# Side-chain swaps in an antibody Fv against a SnoaL-like protein

An arginine in a loop of the target, a SnoaL-like protein from Actinomycetes, lay against two aromatic rings of the starting antibody Fv. Around it, the site offered hydrophobic side chains, exposed backbone and several acidic residues.

Target sequence: MRDLHDLAHRYVDMWNESDPEVRRMTIAELFAPDVAHYTPMQEVHGQAEMEARVAGSYEKWVRPGTHVFRAVRNATGHHNAVRFNWEMVDIASGKVRNVGFDFVLLDQEGLIKSDHQFVDR

Starting Fv: VH: QVQLQESGPGLVKPSQTLSLTCSFSGFSMTEPGDVVGWIRQPSGKGLEWLAYINFNDFTAYNPSLKSRLTISKDTSKNQVSLKITSVTAADTAVYFCAREFIFFYGYWGQGTLVTVSS VL: DIQMTQSTSSLSASVGDRVTITCRASQRINKALAWYQQKPGKAVKLLIYYANHLQSGVPSRFSGSGSGTDYTLTISSLQQEDFATYFCQQAYSLSTTFGQGTKLEIK

Computed backbone of the complex, before any changes:
Amino acid sequence: MRDLHDLAHRYVDMWNESDPEVRRMTIAELFAPDVAHYTPMQEVHGQAEMEARVAGSYEKWVRPGTHVFRAVRNATGHHNAVRFNWEMVDIASGKVRNVGFDFVLLDQEGLIKSDHQFVDR
Amino acid sequence: QVQLQESGPGLVKPSQTLSLTCSFSGFSMTEPGDVVGWIRQPSGKGLEWLAYINFNDFTAYNPSLKSRLTISKDTSKNQVSLKITSVTAADTAVYFCAREFIFFYGYWGQGTLVTVSS
Amino acid sequence: DIQMTQSTSSLSASVGDRVTITCRASQRINKALAWYQQKPGKAVKLLIYYANHLQSGVPSRFSGSGSGTDYTLTISSLQQEDFATYFCQQAYSLSTTFGQGTKLEIK
């Protein structure tokens, strides 16, 4: 069984990844081929759309050198469900700007098949 | 102002358990960014990370020492404690506690020397 | 476990010199790297965090750079008070590690 803290750590760190090839490899390791990723404003299907979603977020928040995402280290789960929190942190001040929450469902192989993501404002 | 101070026994006999306490002020270990760790330095040697604990009781340990280490916190006293079981001369070091600033140890105590003597 | 290697254990330089200290990670750490200064009898001091951000109160002659596996700390004009040992640290993994240190000796 995969360590849930490691899963959450790797999931969150994917959003910080600057190398598109490493992003693609990480997505293949974490997500089912037919993953569904939901936010209040977006619905993303499959690994290719997930790559585009992650790249867009990286370009907006991380590439400017102003923010980084970190796992809160509070992952818990039961059956095939895992929930964890993450933070968007202002690098210069160390302040937490946003706290988020992901609820994910794993398939029989332990890959993320669905992911509901919420952002507190 | 964030401040940390270590306290320990100074001298410990081989095979005993070493107990260390970090007392701190300027934060409370109740918010997501609050992490305290322990680092040690044998005389004339480098820094060796031992463990950390966060606000939510998540702990991580140096893998080479994990079986001998226990970190805990008491938020009501603003304290974090470390125990190292079955000590030997190799555990003689200066022991530091430190608080994270954006993933890294931004605030350090002055350190406390612990000598393991036969 | 991510190993941090500082290939130079000791280095001598004169006041006014430009000094570079290097650190190599055993795998990519995506700039999750810090530099620390330790002077004899003094508390350890964070200098640079997240590869290239200067901690508050650190003189501007200190800077950091690097990406991937290779990182550097630069002191642009060495001062008498910069005699110390310098350590790098990765915080990319949950199990953080330090380099072995580089002792900077002033001639």

Every structure and effect on binding described here was predicted by a model, so each is presumably a fair guess but none is a measurement. HC and LC mark residues of the binder's heavy and light chains, numbered sequentially along each chain. Residues without a chain label belong to the target.

## LC Asn30→Leu

In CDR-L1, LC Asn30 hydrogen-bonded to the backbone of Asn16. With leucine in its place, the design ranked far lower than the start, which remained the running best. No reliable binding arrangement was predicted. Leucine is similar in size but has no side-chain amide, so the lost hydrogen bond was a likely cause.

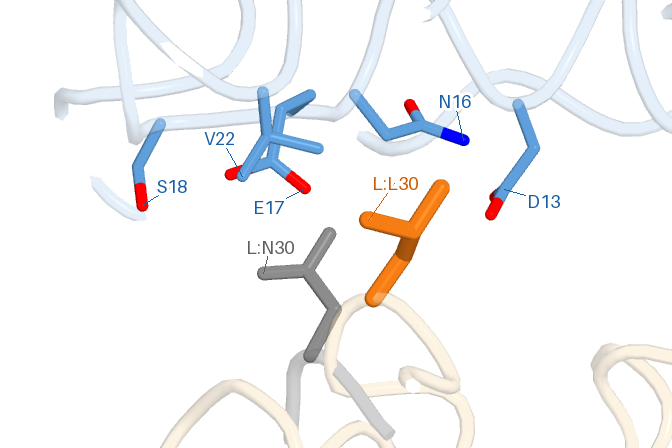
LC Asn30→Leu, with the old side chain in gray, the new one in orange and target residues, including Asn16, Glu17 and Ser18, in blue. Throughout, dashed lines are the polar contacts of just the one model drawn; some don't hold up in repeat predictions, and the text doesn't count them.

## LC His53→Phe

LC His53, which rested against Ile91 from CDR-L2, was swapped for phenylalanine. The design ranked higher and became the running best. The new ring touched Ala92 as well as Ile91, and this nonpolar patch probably suited it better than the polar imidazole.

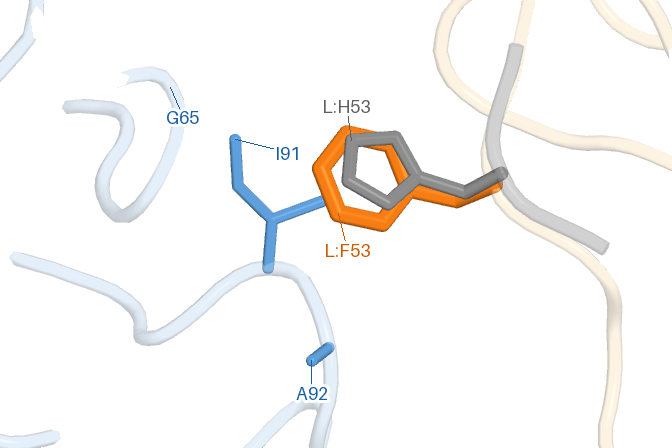
LC His53→Phe beside target Gly65, Ile91 and Ala92.

## HC Phe58→Tyr

This swap added a hydroxyl to HC Phe58, a CDR-H2 residue lying against His5 and Arg73. It ranked higher and was carried forward. Tyrosine kept both contacts, while HC Phe103 picked up one with Val68. The hydroxyl may have suited the polar surroundings, but no new hydrogen bond appeared to explain the gain.

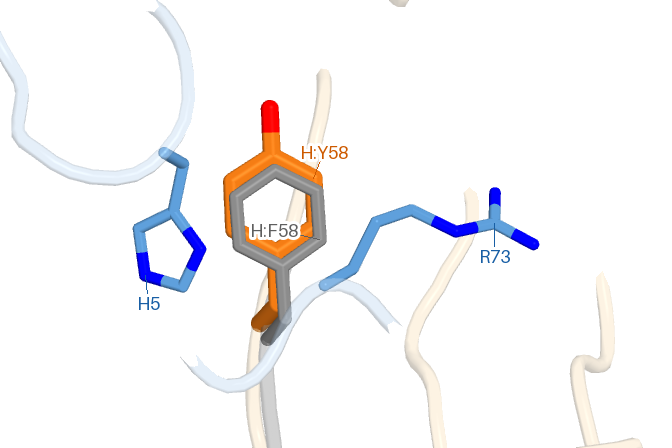
HC Phe58→Tyr with target His5 and Arg73.

## HC Asn54→Gln

HC Asn54 in CDR-H2 hydrogen-bonded to the backbone of Val72 and Arg73. Lengthening it to glutamine gave a design that ranked far lower, and the swap was dropped. The Fv could not be placed on the target with confidence. Backbone partners have little freedom to adjust, so an extra methylene plausibly put the amide out of register.

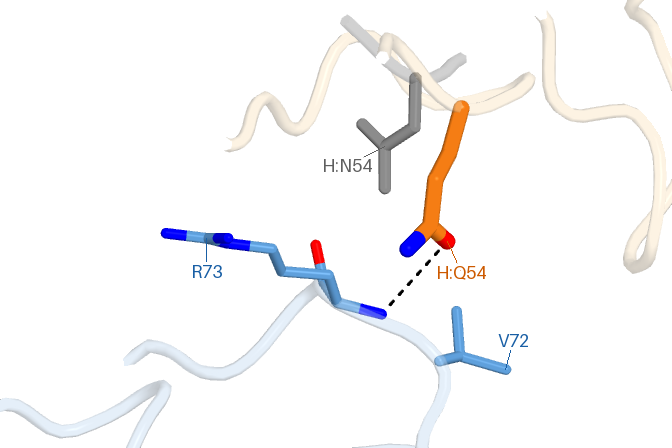
HC Asn54→Gln near target Val72 and Arg73.

## HC Asn54→Tyr

The same backbone-bonding asparagine was next replaced by tyrosine. This design ranked lower than the running best and was set aside. The ring lay against Val72 and Arg73 without the hydrogen bonds. HC Tyr52 gained packing with Arg73, and HC Asn56 lost its contact with Asn74. Packing apparently made up only in part for a well-placed amide.

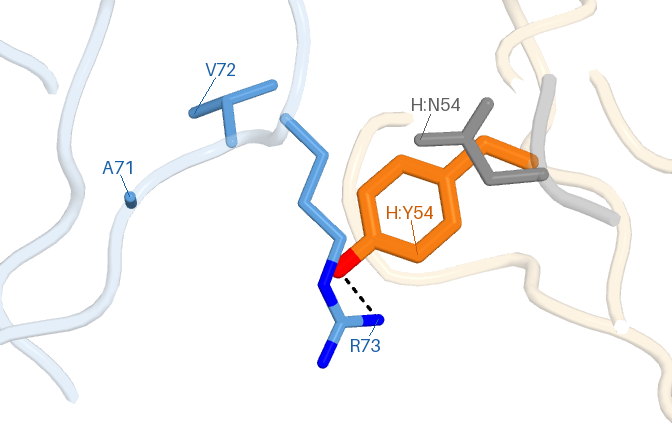
HC Asn54→Tyr alongside target Ala71, Val72 and Arg73.

## HC Phe103→Leu

In CDR-H3, HC Phe103 covered Val68 and Arg70. Leucine here ranked lower, so phenylalanine stayed. The smaller side chain only grazed Arg70 and Arg73, although LC Arg28 gained a contact with Val22. Leucine's shape seemed a poor match for this surface.

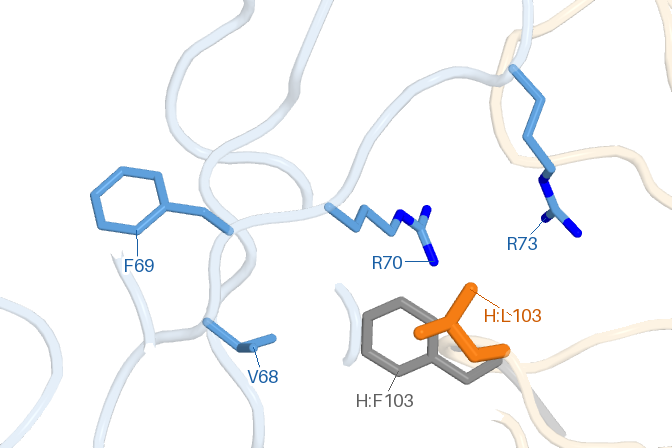
HC Phe103→Leu among target Val68, Arg70 and Arg73.

## LC Tyr92→Trp

LC Tyr92 in CDR-L3 leaned on Asp13 and hydrogen-bonded to it, while its backbone bonded to His9. The swap to tryptophan ranked far lower and was discarded. The prediction gave no trustworthy complex. The bulkier indole may not have fitted against this helix, and it lacked tyrosine's hydroxyl.

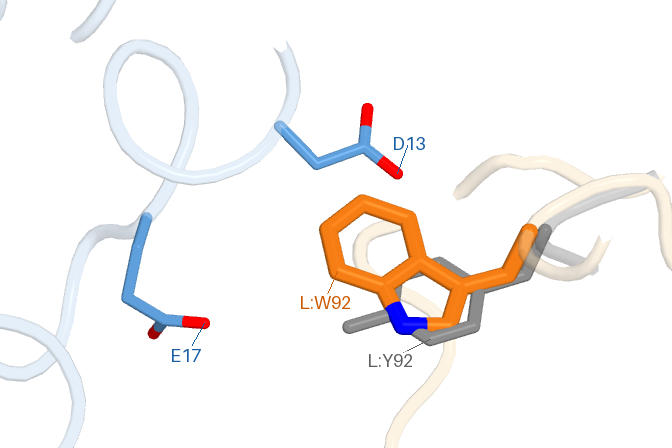
LC Tyr92→Trp with target Asp13 and Glu17.

## HC Ala60→Lys

HC Ala60 in CDR-H2 had no consistent contact with the target. When it became lysine, the design ranked far higher and took over as the running best. The lysine just brushed Asp3 and Asp6. Such light contact hardly explained so large a gain, but opposite charges attract at a distance, and this acidic patch probably favored a nearby positive charge.

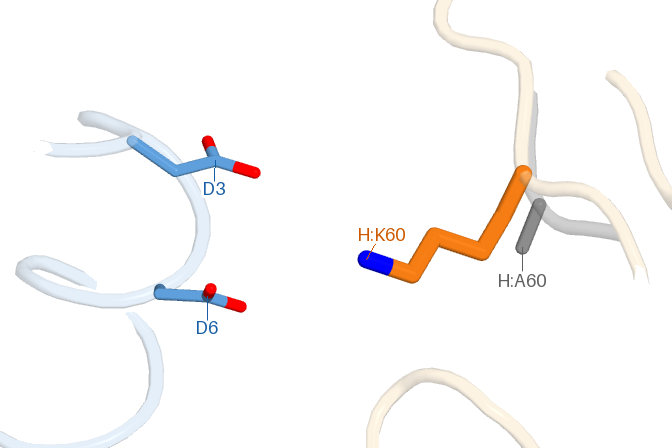
HC Ala60→Lys near target Asp3 and Asp6.

## LC Leu94→Asp

LC Leu94 in CDR-L3 nestled among His5, Asp6, His9 and Arg73. Aspartate at this position ranked far lower, and leucine was retained. The carboxylate formed a salt bridge with Arg73, and HC Tyr52 gained a hydrogen bond and packing with that arginine. These additions seemingly could not replace leucine's broad packing, and repulsion from Asp6 may have added to the cost.

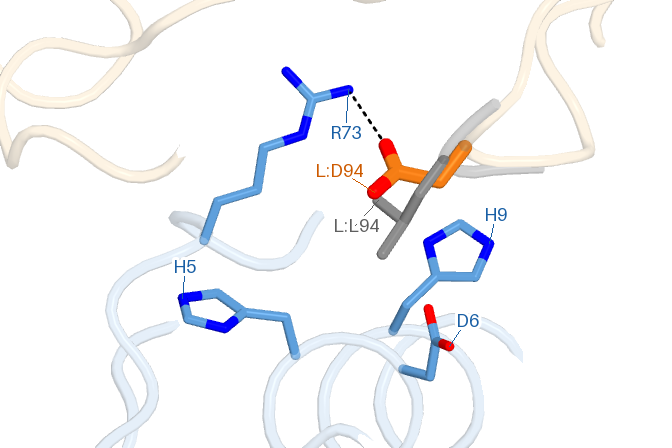
LC Leu94→Asp amid target His5, Asp6, His9 and Arg73.

## HC Phe101→Ser

Serine replaced HC Phe101, a CDR-H3 residue that sat against Gly94. The result ranked lower and was not kept. Serine made no lasting target contact, though HC Tyr52 gained a hydrogen bond to Arg73. Glycine leaves backbone open for a ring to cover, and serine was presumably too short to reach it.

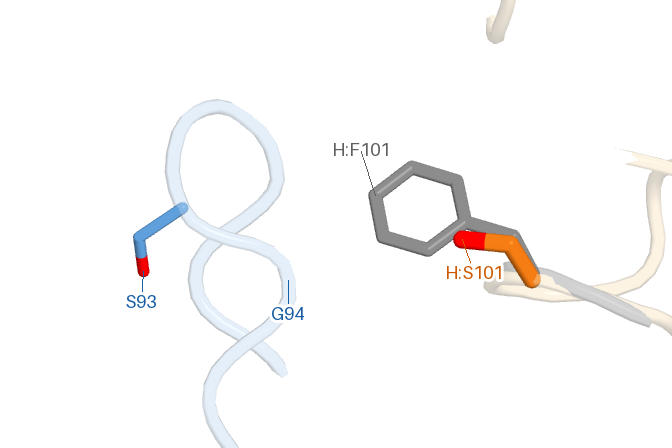
HC Phe101→Ser beside target Ser93 and Gly94.

## LC Asn30→His

LC Asn30, still bonded to the backbone of Asn16, was changed to histidine. The design ranked far lower, leaving the running best unchanged. Histidine hydrogen-bonded to Glu17 instead, and LC Tyr92 gained packing against Asp13. Together with the leucine swap, this suggested that the position needed asparagine's particular backbone bond, and that polarity alone was not enough.

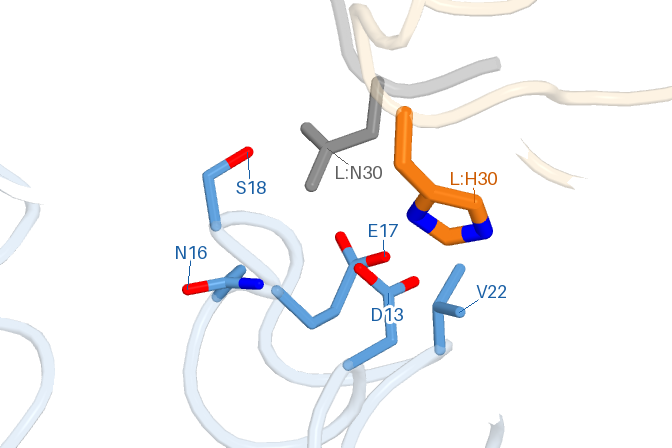
LC Asn30→His with target Asp13, Asn16 and Glu17.

## HC Tyr52→Asp

HC Tyr52 in CDR-H2 made only glancing contact with Arg73 in the running best. Swapped to aspartate, it gave a design that ranked far lower and went no further. No dependable docking emerged, and the old contact was too light to explain the fall. The ring may have supported neighboring binder loops, a role a small charged residue would fill poorly.

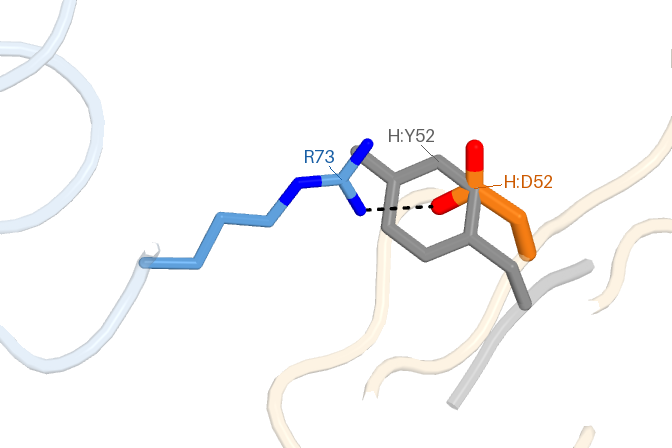
HC Tyr52→Asp next to target Arg73.

## HC Tyr58→Gln

HC Tyr58, lying against His5 and Arg73, was exchanged for glutamine. This ranked far lower, so tyrosine remained. Glutamine held on to His5 but lost Arg73. Elsewhere, HC Tyr52 settled against Arg73 and HC Lys60 formed salt bridges with Asp3 and Asp6, without rescuing the design. Since phenylalanine and tyrosine both reached the arginine, an aromatic face was probably what mattered.

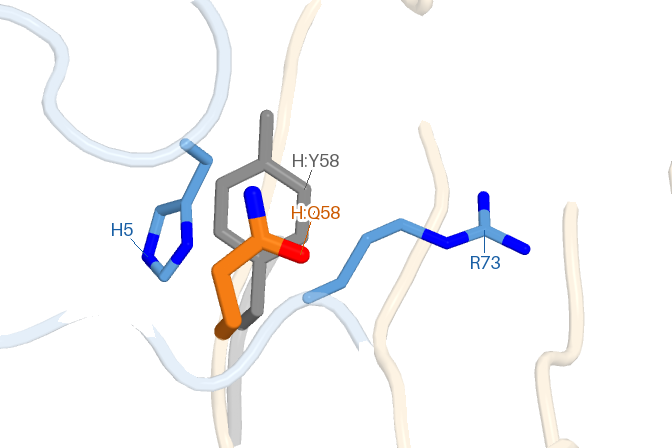
HC Tyr58→Gln near target His5 and Arg73.

## LC Tyr49→Phe

The framework residue LC Tyr49 touched Ile91 and hydrogen-bonded to the backbone of Ile91 and Ala92. The phenylalanine design ranked lower and was not carried forward. Its ring still met Ile91, but the hydrogen bonds were gone. Because only the hydroxyl had been removed, those bonds were the likely source of tyrosine's advantage.

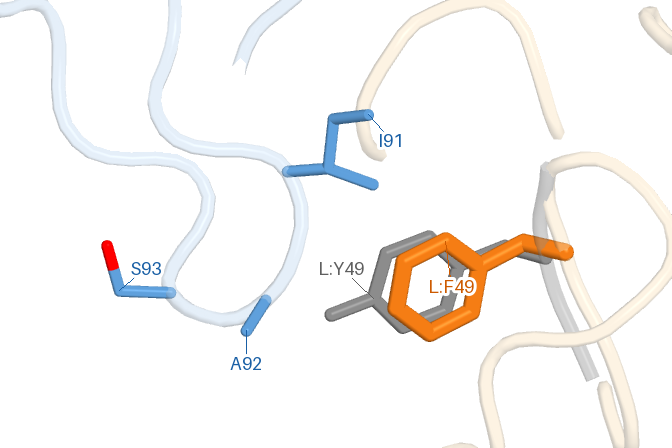
LC Tyr49→Phe alongside target Ile91, Ala92 and Ser93.

## HC Phe103→Ile

HC Phe103, at this stage resting on Arg70 alone, was swapped for isoleucine. Ranking higher, this design became the running best. Isoleucine kept the Arg70 contact, the backbone of HC Ile102 gained a hydrogen bond to Arg70, and LC Arg28 gained one to Ser18. Meanwhile, LC Tyr50 lost contact with Ile91, and LC Phe53 with Ala92. Since leucine had ranked lower, smaller size alone was an unlikely explanation. Isoleucine branches closer to the backbone, which may have set the loop in a better shape.

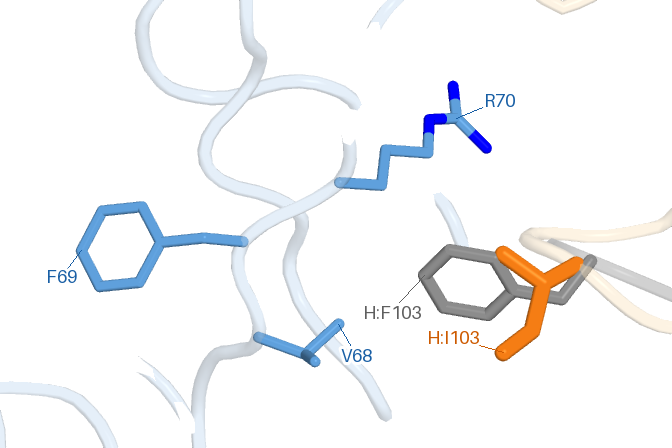
HC Phe103→Ile with target Val68, Phe69 and Arg70.

## LC His53→Phe with HC Phe58→Tyr, HC Ala60→Lys and HC Phe103→Ile

The best design overall carried these four swaps. It ranked far higher than the start, and its interface was predicted with confidence.

Final Fv: VH: QVQLQESGPGLVKPSQTLSLTCSFSGFSMTEPGDVVGWIRQPSGKGLEWLAYINFNDYTKYNPSLKSRLTISKDTSKNQVSLKITSVTAADTAVYFCAREFIIFYGYWGQGTLVTVSS VL: DIQMTQSTSSLSASVGDRVTITCRASQRINKALAWYQQKPGKAVKLLIYYANFLQSGVPSRFSGSGSGTDYTLTISSLQQEDFATYFCQQAYSLSTTFGQGTKLEIK

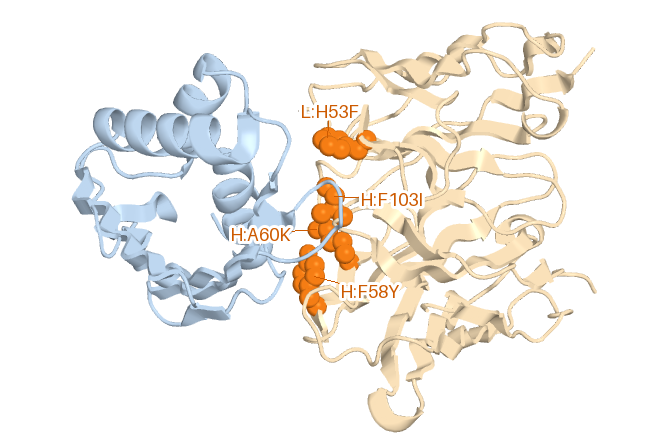
The whole final complex, with the target in pale blue, the binder in pale orange and the side chains that differ from the start as orange spheres.

## What the target wanted from a binder

Around Arg73 and the helix bearing His5, the predictions favored packing: tyrosine at HC 52 and HC 58, and leucine at LC 94. HC Glu100, which was never varied, supplied a salt bridge to that arginine in the final model. Near Asp3 and Asp6, they favored a positive lysine at HC 60.

Along the surface from Arg70 to Ile91 and Gly94, the preference was for hydrophobic side chains of the right shape, with phenylalanine at LC 53 and HC 101 and isoleucine at HC 103. Exposed target backbone called for precise hydrogen bonds, from asparagine at LC 30 and HC 54 and tyrosine at LC 49.

The predictions disfavored replacing those backbone partners, enlarging LC Tyr92, shortening HC Phe101 to serine or putting leucine at HC 103. They also weighed heavily against trading the packing around Arg73 for smaller polar or acidic side chains, even when a new salt bridge resulted.